The target is a TetR-family transcriptional regulator from Sphingomonadales, possibly a single domain of the full protein. Its site combines a patch formed by Met22, Ile33, Gln34, Thr37 and Tyr38 with a basic rim of Lys18, Arg21, Arg23, Lys41 and Lys43. The starting design, a 94-residue minibinder, met this surface with its second and third helices. All structures were computed rather than measured, and each change in binding reflects a model's assessment of the predicted interface.

Target sequence: MARIMEAATSSFTRDGFKGARMRSIAADAGITIQLLTYHAKSKERLWELVMEHMLTKYETFRGETKALPSDASAADRLRHVIADIVRYSASEPALHRIMTSEAVQPSPRLSWLSEKFTRPAYDEFVSLAAQAQREGAIRRDIEPARLRFAVVAMASVPFSVPAEYEYFTGKSPFSYGEIEQTIDLIIHMVFED

Starting binder sequence: GDDDEEEEDLIELLFALIGSASEEEREAFIDLFFDASENSSNPEEVEEFWELFWDLQDAVEEAEDDDDDDDSDEEEAELLERLIELLERFQEQQ

Predicted complex (target, then binder):
């Protein structure tokens, strides 16, 4: 199963949904196409399994990060969310690539992702951002929805373009120090201090 | 009796997959073919069937995106004919 998930994730990242082929995924996983068919049933279901796997890992990751005090402000909660997005994007860069490939045009896969996973995360971010604005921690003239798209871009793109990042900076974006610098940069840009 | 009737159901389901079959119809075909092919003495033909089956699904998907009835209709017909030949061989092995 792990080899199937790895091969399918690589294929969807490289080729997108339409370009991915079950024959190639089976070959890359080192299994027969009969066995792949038995486990996955369809390319659509395989894609859903890949996405469920990565997003379940995200939920587990969120549950394992340091808990905030019960009296934490909305600003502190949002800082925590931003840090979690950056760290997870570094650990699973395929998620952003696959989601971006499906976000270009309407599709059943975009609808599935949006309703099952993206909407709750979107609502959490926007709610915290709006409350942080009321607390004075974030300027009020930026619409929370626009802020969310800007933050996600900053949090995800370095890990989708690691070759370019290393070419110009001489550093891996995946190193602990570079991850912390990415978090610090986003925090500095978003919050008033 | 019942086995023969289910093999005719497989051929009918295969034709439905070319049209506008639901995900439920596709899954039903897959489950029925696993049952029908489990006694096959020719695992290479079973693997060939699955390869052509997915080639057909890819060809149908590409026709919908490119919104044309050109070479994809011919490719679909050729794949379908071969799939039917293989299904009939599996029926004879029963």
């Amino acid at each position: 199963m792990a080899r199937i998930m790895e091969a399918a994730t690589s294929s969807f990242t490289r080729d997108g949904f339409k370009g991915a082929r079950m024959r190639s995924i089976a070959a890359d996983a080192g299994i027969t196409i009969q066995l792949l068919t038995y486990h996955a049933k369809s390319k659509e279901r395989l894609w859903e399994l890949v996405m469920e796997h990565m997003l379940t890992k995200y939920e587990t990751f969120r549950g394992e990060t340091k808990a905030l005090p019960s009296d934490a402000s909305a600003a502190d909660r949002l800082r925590h969310v931003i840090a979690d997005i950056v760290r997870y994007s570094a650990s699973e860069p395929a998620l952003h690539r696959i989601m971006t490939s499906e976000a270009v045009q309407p599709s059943p896969r975009l609808s599935w992702l949006s309703e099952k996973f993206t909407r709750p995360a979107y609502d959490e971010f926007v709610s915290l951002a709006a409350q942080a604005q009321r607390e004075g921690a974030i300027r009020r003239d930026i619409e929370p929805a626009r802020l969310r798209f800007a933050v996600v871009a900053m949090a995800s793109v370095p890990f989708s373009v690691p070759a370019e990042y290393e070419y110009f900076t001489g550093k891996s974006p995946f190193s602990y120090g570079e991850i912390e610098q990415t978090i610090d940069l986003i925090i500095h840009m978003v919050f008033e201090d | 009796g019942d086995d023969d009737e289910e093999e005719e159901d497989l051929i009918e389901l295969l034709f439905a997959l070319i049209g506008s079959a639901s995900e439920e119809e596709r899954e039903a075909f897959i489950d029925l073919f696993f049952d029908a092919s489990e006694n096959s003495s020719n695992p290479e033909e079973v693997e060939e069937f699955w390869e052509l089956f997915w080639d057909l699904q890819d060809a149908v998907e590409e026709a919908e995106d490119d919104d044309d009835d050109d070479d994809s209709d011919e490719e679909e017909a050729e794949l379908l004919e071969r799939l039917i030949e293989l299904l009939e061989r599996f029926q004879e092995q029963q």

Mutations refer to the binder. Each variant was compared with the parent sequence, the best design at that point.

## Variant 1: E47Q + W50N

In helix 3, Glu47 lay against target Thr32 and Ile33 and hydrogen-bonded to the backbone of Ile33 and Gln34, while Trp50 covered target Gln34 and Thr37. The pair of mutations was predicted to be strongly deleterious. No reliable complex emerged, perhaps because the small, polar Asn50 could not replace the tryptophan's packing surface.

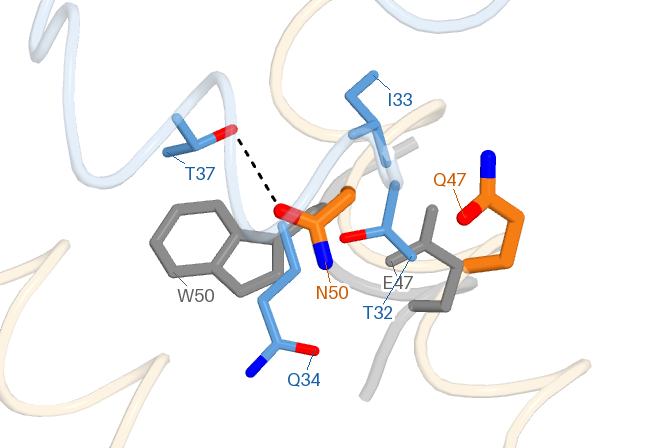
W50N and E47Q beside target Thr32, Ile33, Gln34 and Thr37, with old side chains in gray, new ones in orange and target residues in blue. Only one of the repeated predictions is pictured each time, with dashes for its possible hydrogen bonds; the text follows the consensus of the predictions, so the two can differ.

## Variant 2: E5D + I30V + E47N + E51L

Glu5 had no lasting target contact, Ile30 rested on target Thr37 and Lys41, Glu47 bonded to the target backbone, and Glu51 formed a salt bridge with target Arg23. This variant was predicted to bind more tightly and became the parent sequence. Val30 kept its partners, Asn47 only grazed the target, and Leu51 packed against both Arg23 and Ile33. Binder Trp50 also reached Ile33, and Asp58 gained a bridge to target Lys43. Better nonpolar coverage of Ile33 may have outweighed the lost polar bonds, although no mutation was isolated.

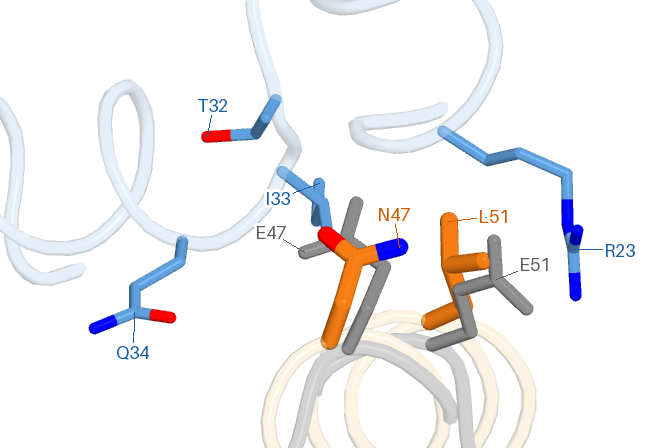
E47N and E51L with target Arg23, Thr32, Ile33 and Gln34.

## Variant 3: E6D + V30A + L51E

Glu6 lay outside the interface, Val30 contacted target Thr37 and Lys41, and Leu51 contacted target Arg23 and Ile33. Predicted binding was much weaker. Glu51 restored the Arg23 bridge, but Ala30 lost hold of the target and binder Asp31 lost its bridge to Lys41. Alanine was probably too short to support helix 2 there, and the loss of leucine may have contributed.

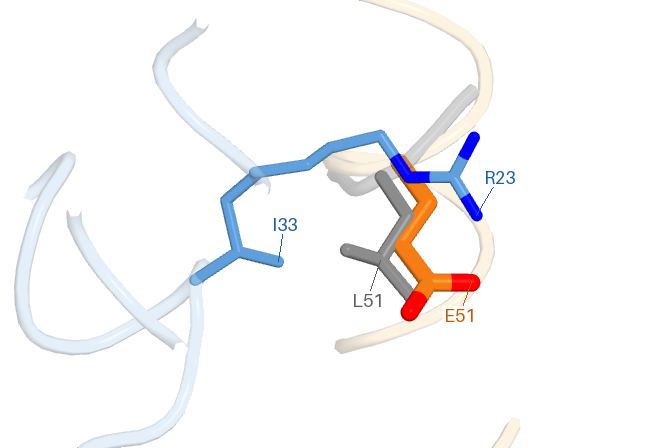
L51E with target Arg23 and Ile33.

## Variant 4: L51R + L52Y + E62K

Leu51 sat on target Arg23 and Ile33, Leu52 brushed Arg23, and Glu62 paired with target Arg21. The combination was predicted to be deleterious. Arg51 left Ile33 and placed a positive charge near Arg23, while Tyr52 and Lys62 made no stable contact. Added positive charge likely suited the basic rim poorly.

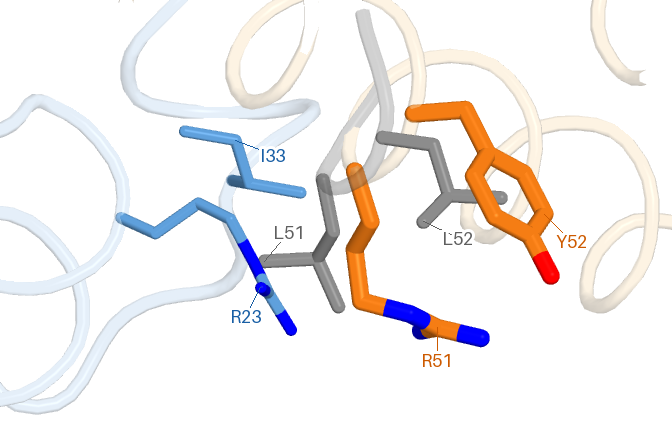
L51R and L52Y with target Arg23 and Ile33.

## Variant 5: E23Q + W50L + W54F

Glu23 hydrogen-bonded to target Ser42 but lay near the like-charged Glu44. Trp50 covered target Ile33, Gln34 and Thr37, while Trp54 spanned Met22, Ile33, Thr37, Lys41 and Ser42 and hydrogen-bonded to Thr37. These mutations were predicted to be beneficial and were carried forward.

Gln23 packed against Glu44 without repulsion, Leu50 retained its partners, and Phe54 kept Met22, Ile33 and Thr37. Binder Arg26 gained a bridge to target Glu44, and binder Glu27 a hydrogen bond to Ser42. Smaller hydrophobic side chains and relief of the charge conflict may together have let helix 2 seat better.

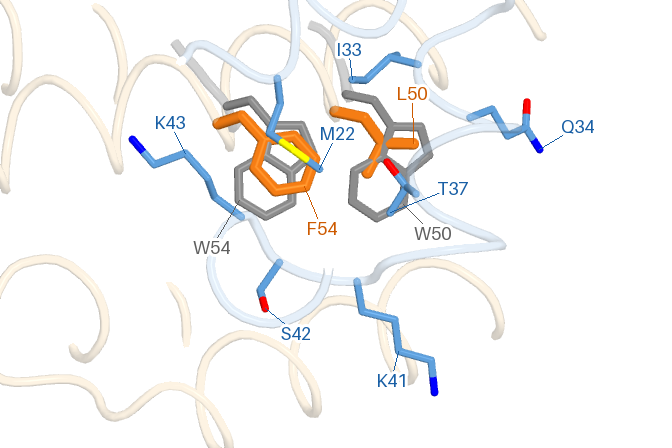
W54F and W50L with target Met22, Ile33, Gln34, Thr37, Lys41 and Ser42.

## Variant 6: E27L + V46L + N47I

Glu27 contacted target Lys41 and hydrogen-bonded to Ser42. Val46 touched target Gln34, and Asn47 now packed against target Ile33 and Gln34, bonding to the latter's backbone. The variant was predicted to bind far more weakly, and its placement was uncertain. Neither Leu27 nor Ile47 can form side-chain hydrogen bonds, which may explain the loss.

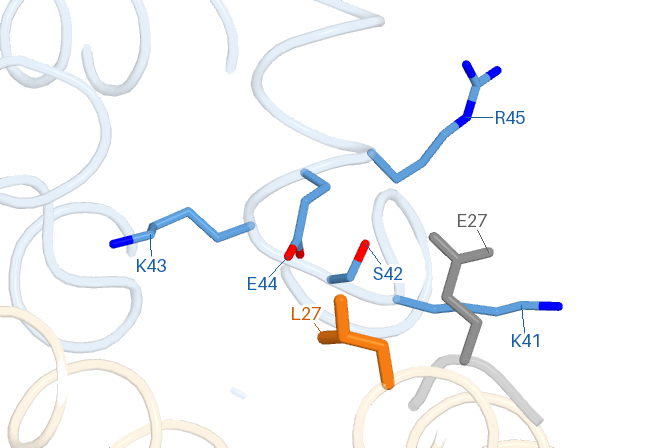
E27L, overlaid on the parent's pose, with target Lys41 through Arg45.

## Variant 7: Q23D + L50Y + L52A + F54H

Gln23 lay against target Glu44, Leu52 grazed target Arg23, and Leu50 and Phe54 covered the patch around target Ile33 and Thr37. A strongly deleterious effect was predicted. Tyr50 retained the leucine's partners, and His54 exchanged packing against Thr37 for a hydrogen bond. Asp23 approached the like-charged target Glu48, and helix 2 lost its bonds to target Glu44 and Ser42. Repulsion and a more polar core were both plausible causes.

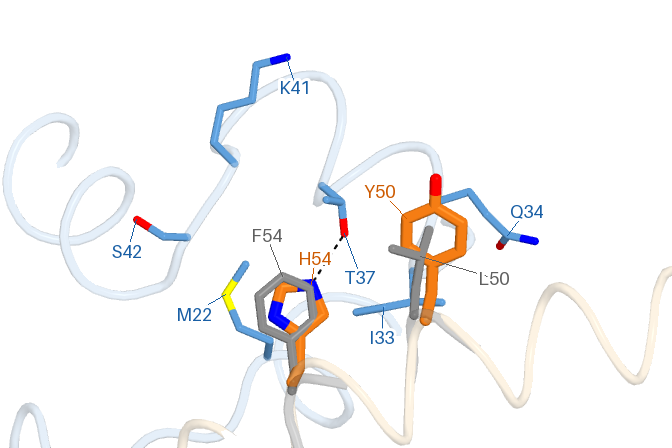
F54H and L50Y with target Met22, Ile33, Gln34, Thr37, Lys41 and Ser42.

## Variant 8: V30L + F54H + E61K

Val30 touched target Thr37 and Lys41, Phe54 packed against target Met22, Ile33 and Thr37, and Glu61 contacted target Lys18 and bridged to Lys43. Binding was predicted to weaken sharply. Leu30 kept its partners and Lys61 paired with target Glu44, but binder Glu27 lost Ser42. His54 again hydrogen-bonded to Thr37, suggesting that this bond was a poor substitute for hydrophobic packing, though histidine was never tested alone.

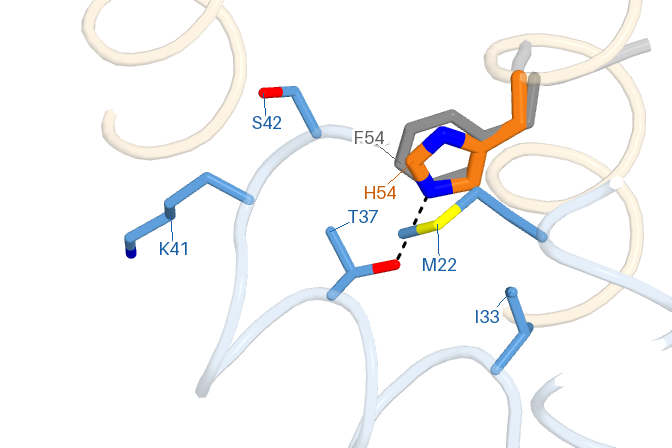
F54H with target Met22, Ile33, Thr37, Lys41 and Ser42.

## Variant 9: E27I + L50F

Glu27 engaged target Lys41 and Ser42, and Leu50 covered target Ile33, Gln34 and Thr37. The two mutations were predicted to be highly deleterious. Ile27 retained only Lys41, whereas Phe50 kept all the leucine's partners. The lost Ser42 hydrogen bond was the most visible explanation, but a poorer fit of the ring could not be excluded.

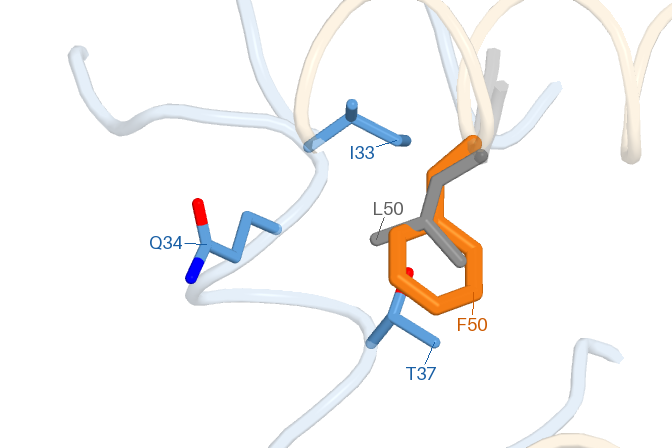
L50F with target Ile33, Gln34 and Thr37.

## Variant 10: D31Y + D58E

Asp31 formed a salt bridge with target Lys41, and Asp58 bridged to both target Arg21 and Lys43. This variant was predicted to bind much more weakly. Tyr31 merely packed against Lys41, and Glu58 touched Arg21 and bonded to the target Met22 backbone. Neither kept a salt bridge, suggesting that side-chain length mattered at position 58 as well as charge.

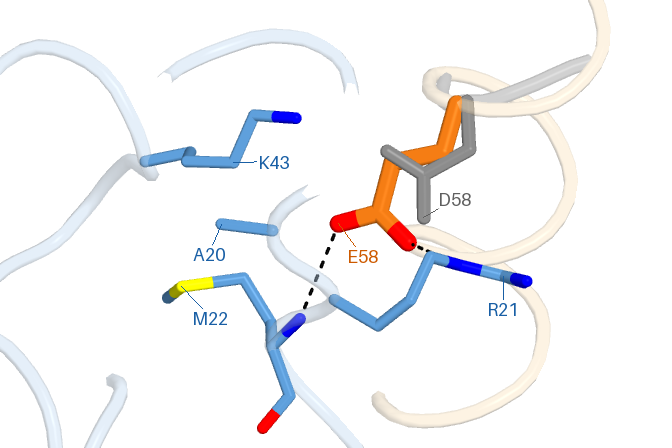
D58E with target Ala20, Arg21, Met22 and Lys43.

## Variant 11: D31L + L51E + D55R + E62D

Asp31, Asp55 and Glu62 paired with target Lys41, Arg23 and Arg21, respectively, and Leu51 contacted Arg23 and Ile33. The model predicted a large loss of binding. Asp62 preserved its bridge, but Leu31 could not, Glu51 touched only Ile33, and Arg55 lay against Arg23. Replacing attraction with repulsion at the rim probably contributed.

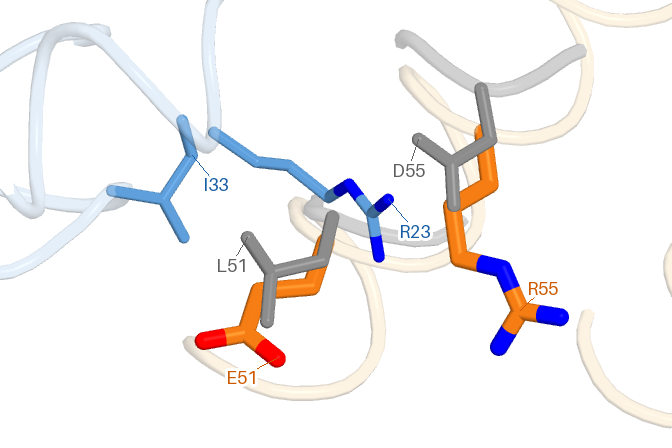
L51E and D55R with target Arg23 and Ile33.

## Variant 12: L51E + F54M + D58S + E62A

Leu51 and Phe54 shared target Ile33, while Asp58 and Glu62 both bridged to target Arg21. Together the mutations were predicted to be strongly deleterious. The binder could not be placed with confidence, plausibly because it had lost both partners of Arg21 along with its central aromatic ring.

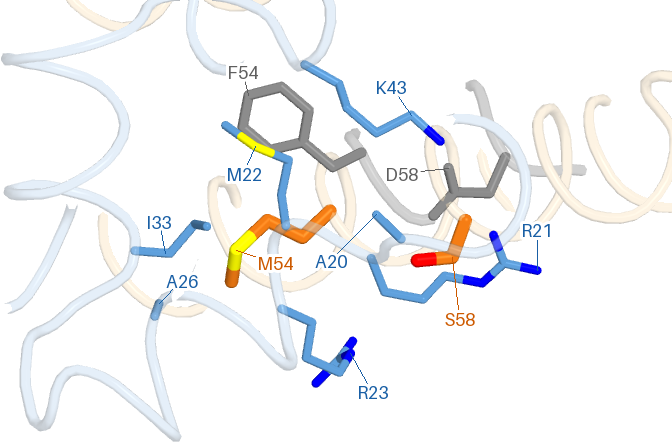
F54M and D58S, overlaid on the parent's pose, with target Ala20 through Arg23, Ile33 and Lys43.

## Variant 13: V46L + L51Q + L52S

Val46 contacted target Gln34, Leu51 lay across target Arg23 and Ile33, and Leu52 was at the margin near Arg23. Far weaker binding was predicted, with no dependable pose. The polar Gln51 may have covered Ile33 poorly, although the other mutations could also have been responsible.

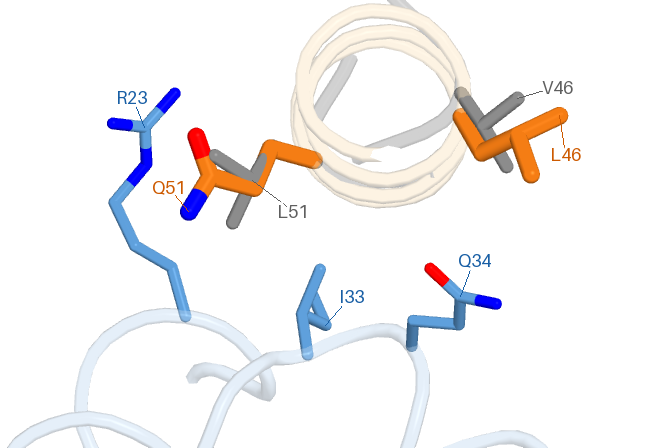
L51Q and V46L with target Arg23, Ile33 and Gln34.

## Variant 14: Q23E + L52P

Gln23 rested against target Glu44, and Leu52 made only slight contact with target Arg23. The pair was predicted to be severely deleterious and gave no well-defined complex. Because earlier parents had accommodated Glu23, disruption of helix 3 by proline seemed the likelier cause.

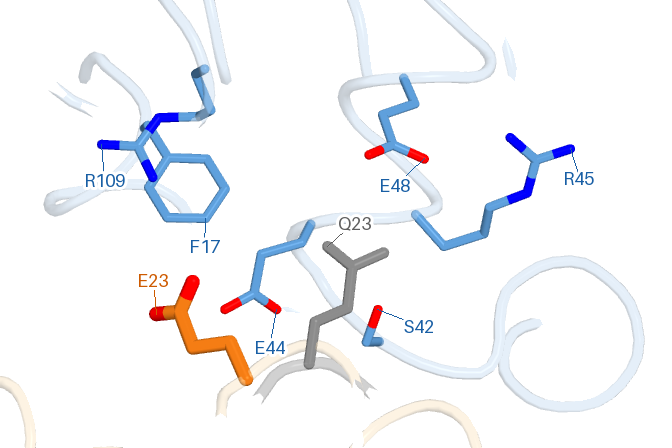
Q23E, overlaid on the parent's pose, with target Phe17, Ser42, Glu44, Arg45, Glu48 and Arg109.

## Variant 15: F34I + N47Y

Phe34 packed against target Thr37, and Asn47 sat against target Ile33 and Gln34. The variant was predicted to bind far more weakly. No reliable pose was available to explain this, but tyrosine may have been too bulky so near the target backbone.

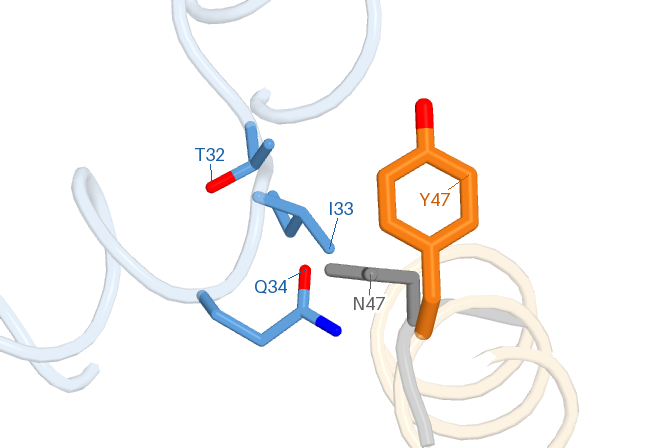
N47Y with target Thr32, Ile33 and Gln34.

## Variant 16: D31V + L51G + F54P + E61M

Asp31 and Glu61 bridged to target Lys41 and Lys43, respectively, and Leu51 and Phe54 flanked target Ile33. The predicted effect was strongly deleterious, leaving the binding mode unresolved. Glycine and proline probably destabilized helix 3 while removing core packing, and both acidic groups were gone as well.

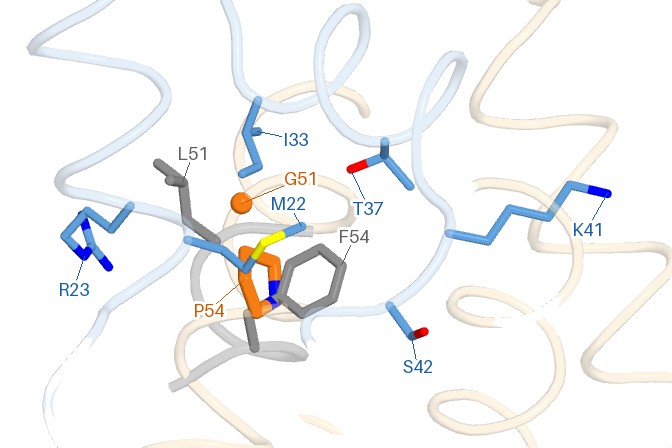
F54P and L51G, overlaid on the parent's pose, with target Met22, Arg23, Ile33, Thr37, Lys41 and Ser42.

## Variant 17: R26K + S37T

In helix 2, Arg26 formed a salt bridge with target Glu44, and Ser37 had no persistent target contact. This variant was predicted to bind more tightly and became the parent sequence. Lys26 retained the bridge, and the binder's new Thr37 made no stable contact either, so the contacts did not explain the gain.

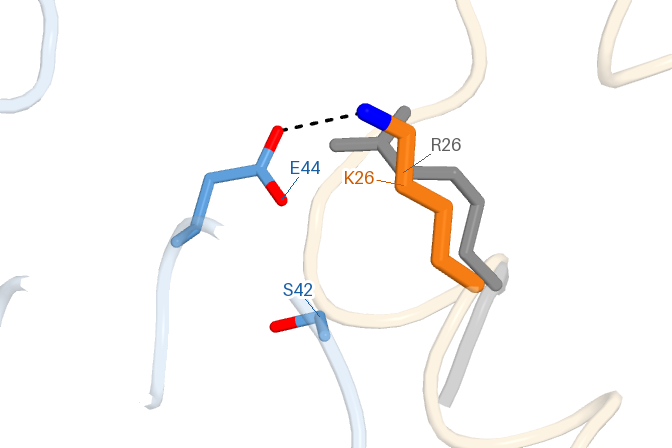
R26K with target Ser42 and Glu44.

## Variant 18: D31E + F34N + E61Y

Asp31 bridged to target Lys41, Phe34 covered target Thr37 and Tyr38, and Glu61 bridged to target Lys43 near the like-charged Glu44. The set was predicted to be deleterious. Tyr61 packed against target Phe17, Lys18 and Lys43 and hydrogen-bonded to Glu44. However, Glu31 lost the salt bridge, Asn34 made only a hydrogen bond to target Thr37, and binder Leu50 lost contact with that threonine. The new contacts apparently did not offset the lost bridges and packing.

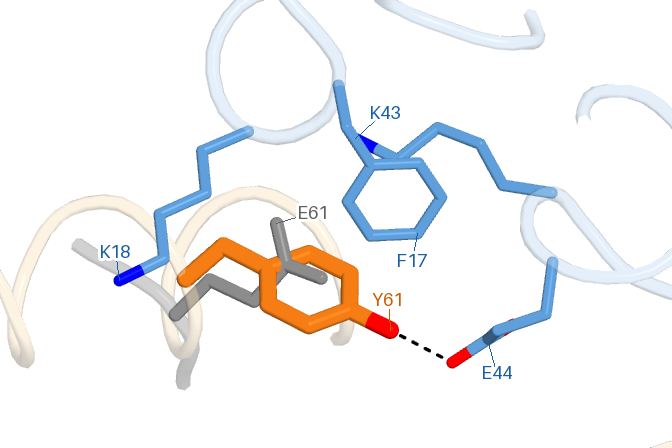
E61Y with target Phe17, Lys18, Lys43 and Glu44.

## Final design and interface requirements

Variant 17 was the best design overall, carrying E5D + E23Q + R26K + I30V + S37T + E47N + W50L + E51L + W54F. Its interface was modelled with confidence, and it was predicted to bind much more tightly than the starting design.

Final binder sequence: GDDDDEEEDLIELLFALIGSASQEEKEAFVDLFFDATENSSNPEEVNEFLLLFFDLQDAVEEAEDDDDDDDSDEEEAELLERLIELLERFQEQQ

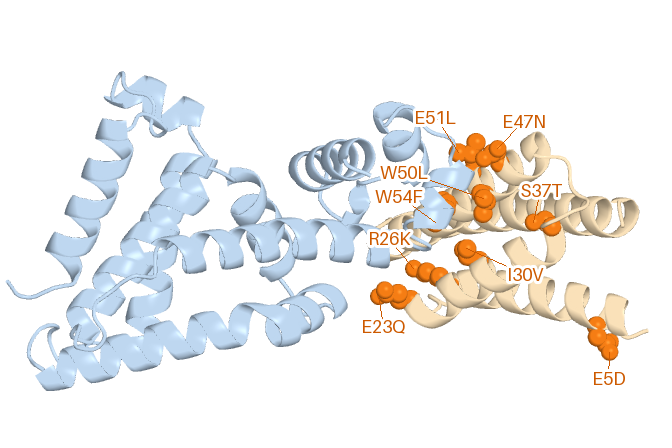
The final complex, with the target in pale blue, the binder in pale orange and side chains that differ from the start as orange spheres.

The predictions favored a hydrophobic core bordered by matched charges, although mutations were always combined and individual preferences remain inferences. Binder Leu50, Leu51 and Phe54 surrounded target Ile33, with Val30 and Phe34 completing the coverage of target Thr37. Val46 and the compact, polar Asn47 lined the edge at target Gln34 and Ile33.

The target's basic rim favored acidic binder residues: Asp31 for Lys41, Asp55 for Arg23, Asp58 for Arg21 and Lys43, Glu61 for Lys43, Glu62 for Arg21, and Asp65 for Lys18. Near target Glu44 and Glu48, the preference shifted to a neutral Gln23 and a basic Lys26, with binder Glu27 hydrogen-bonding to target Ser42.

The predictions argued against polar or very small residues in the core, positive charge facing target Arg23, and proline or glycine in helix 3. They also disfavored variants with bulky hydrophobic residues at binder positions 27 or 47, or with longer acids in place of Asp31 or Asp58.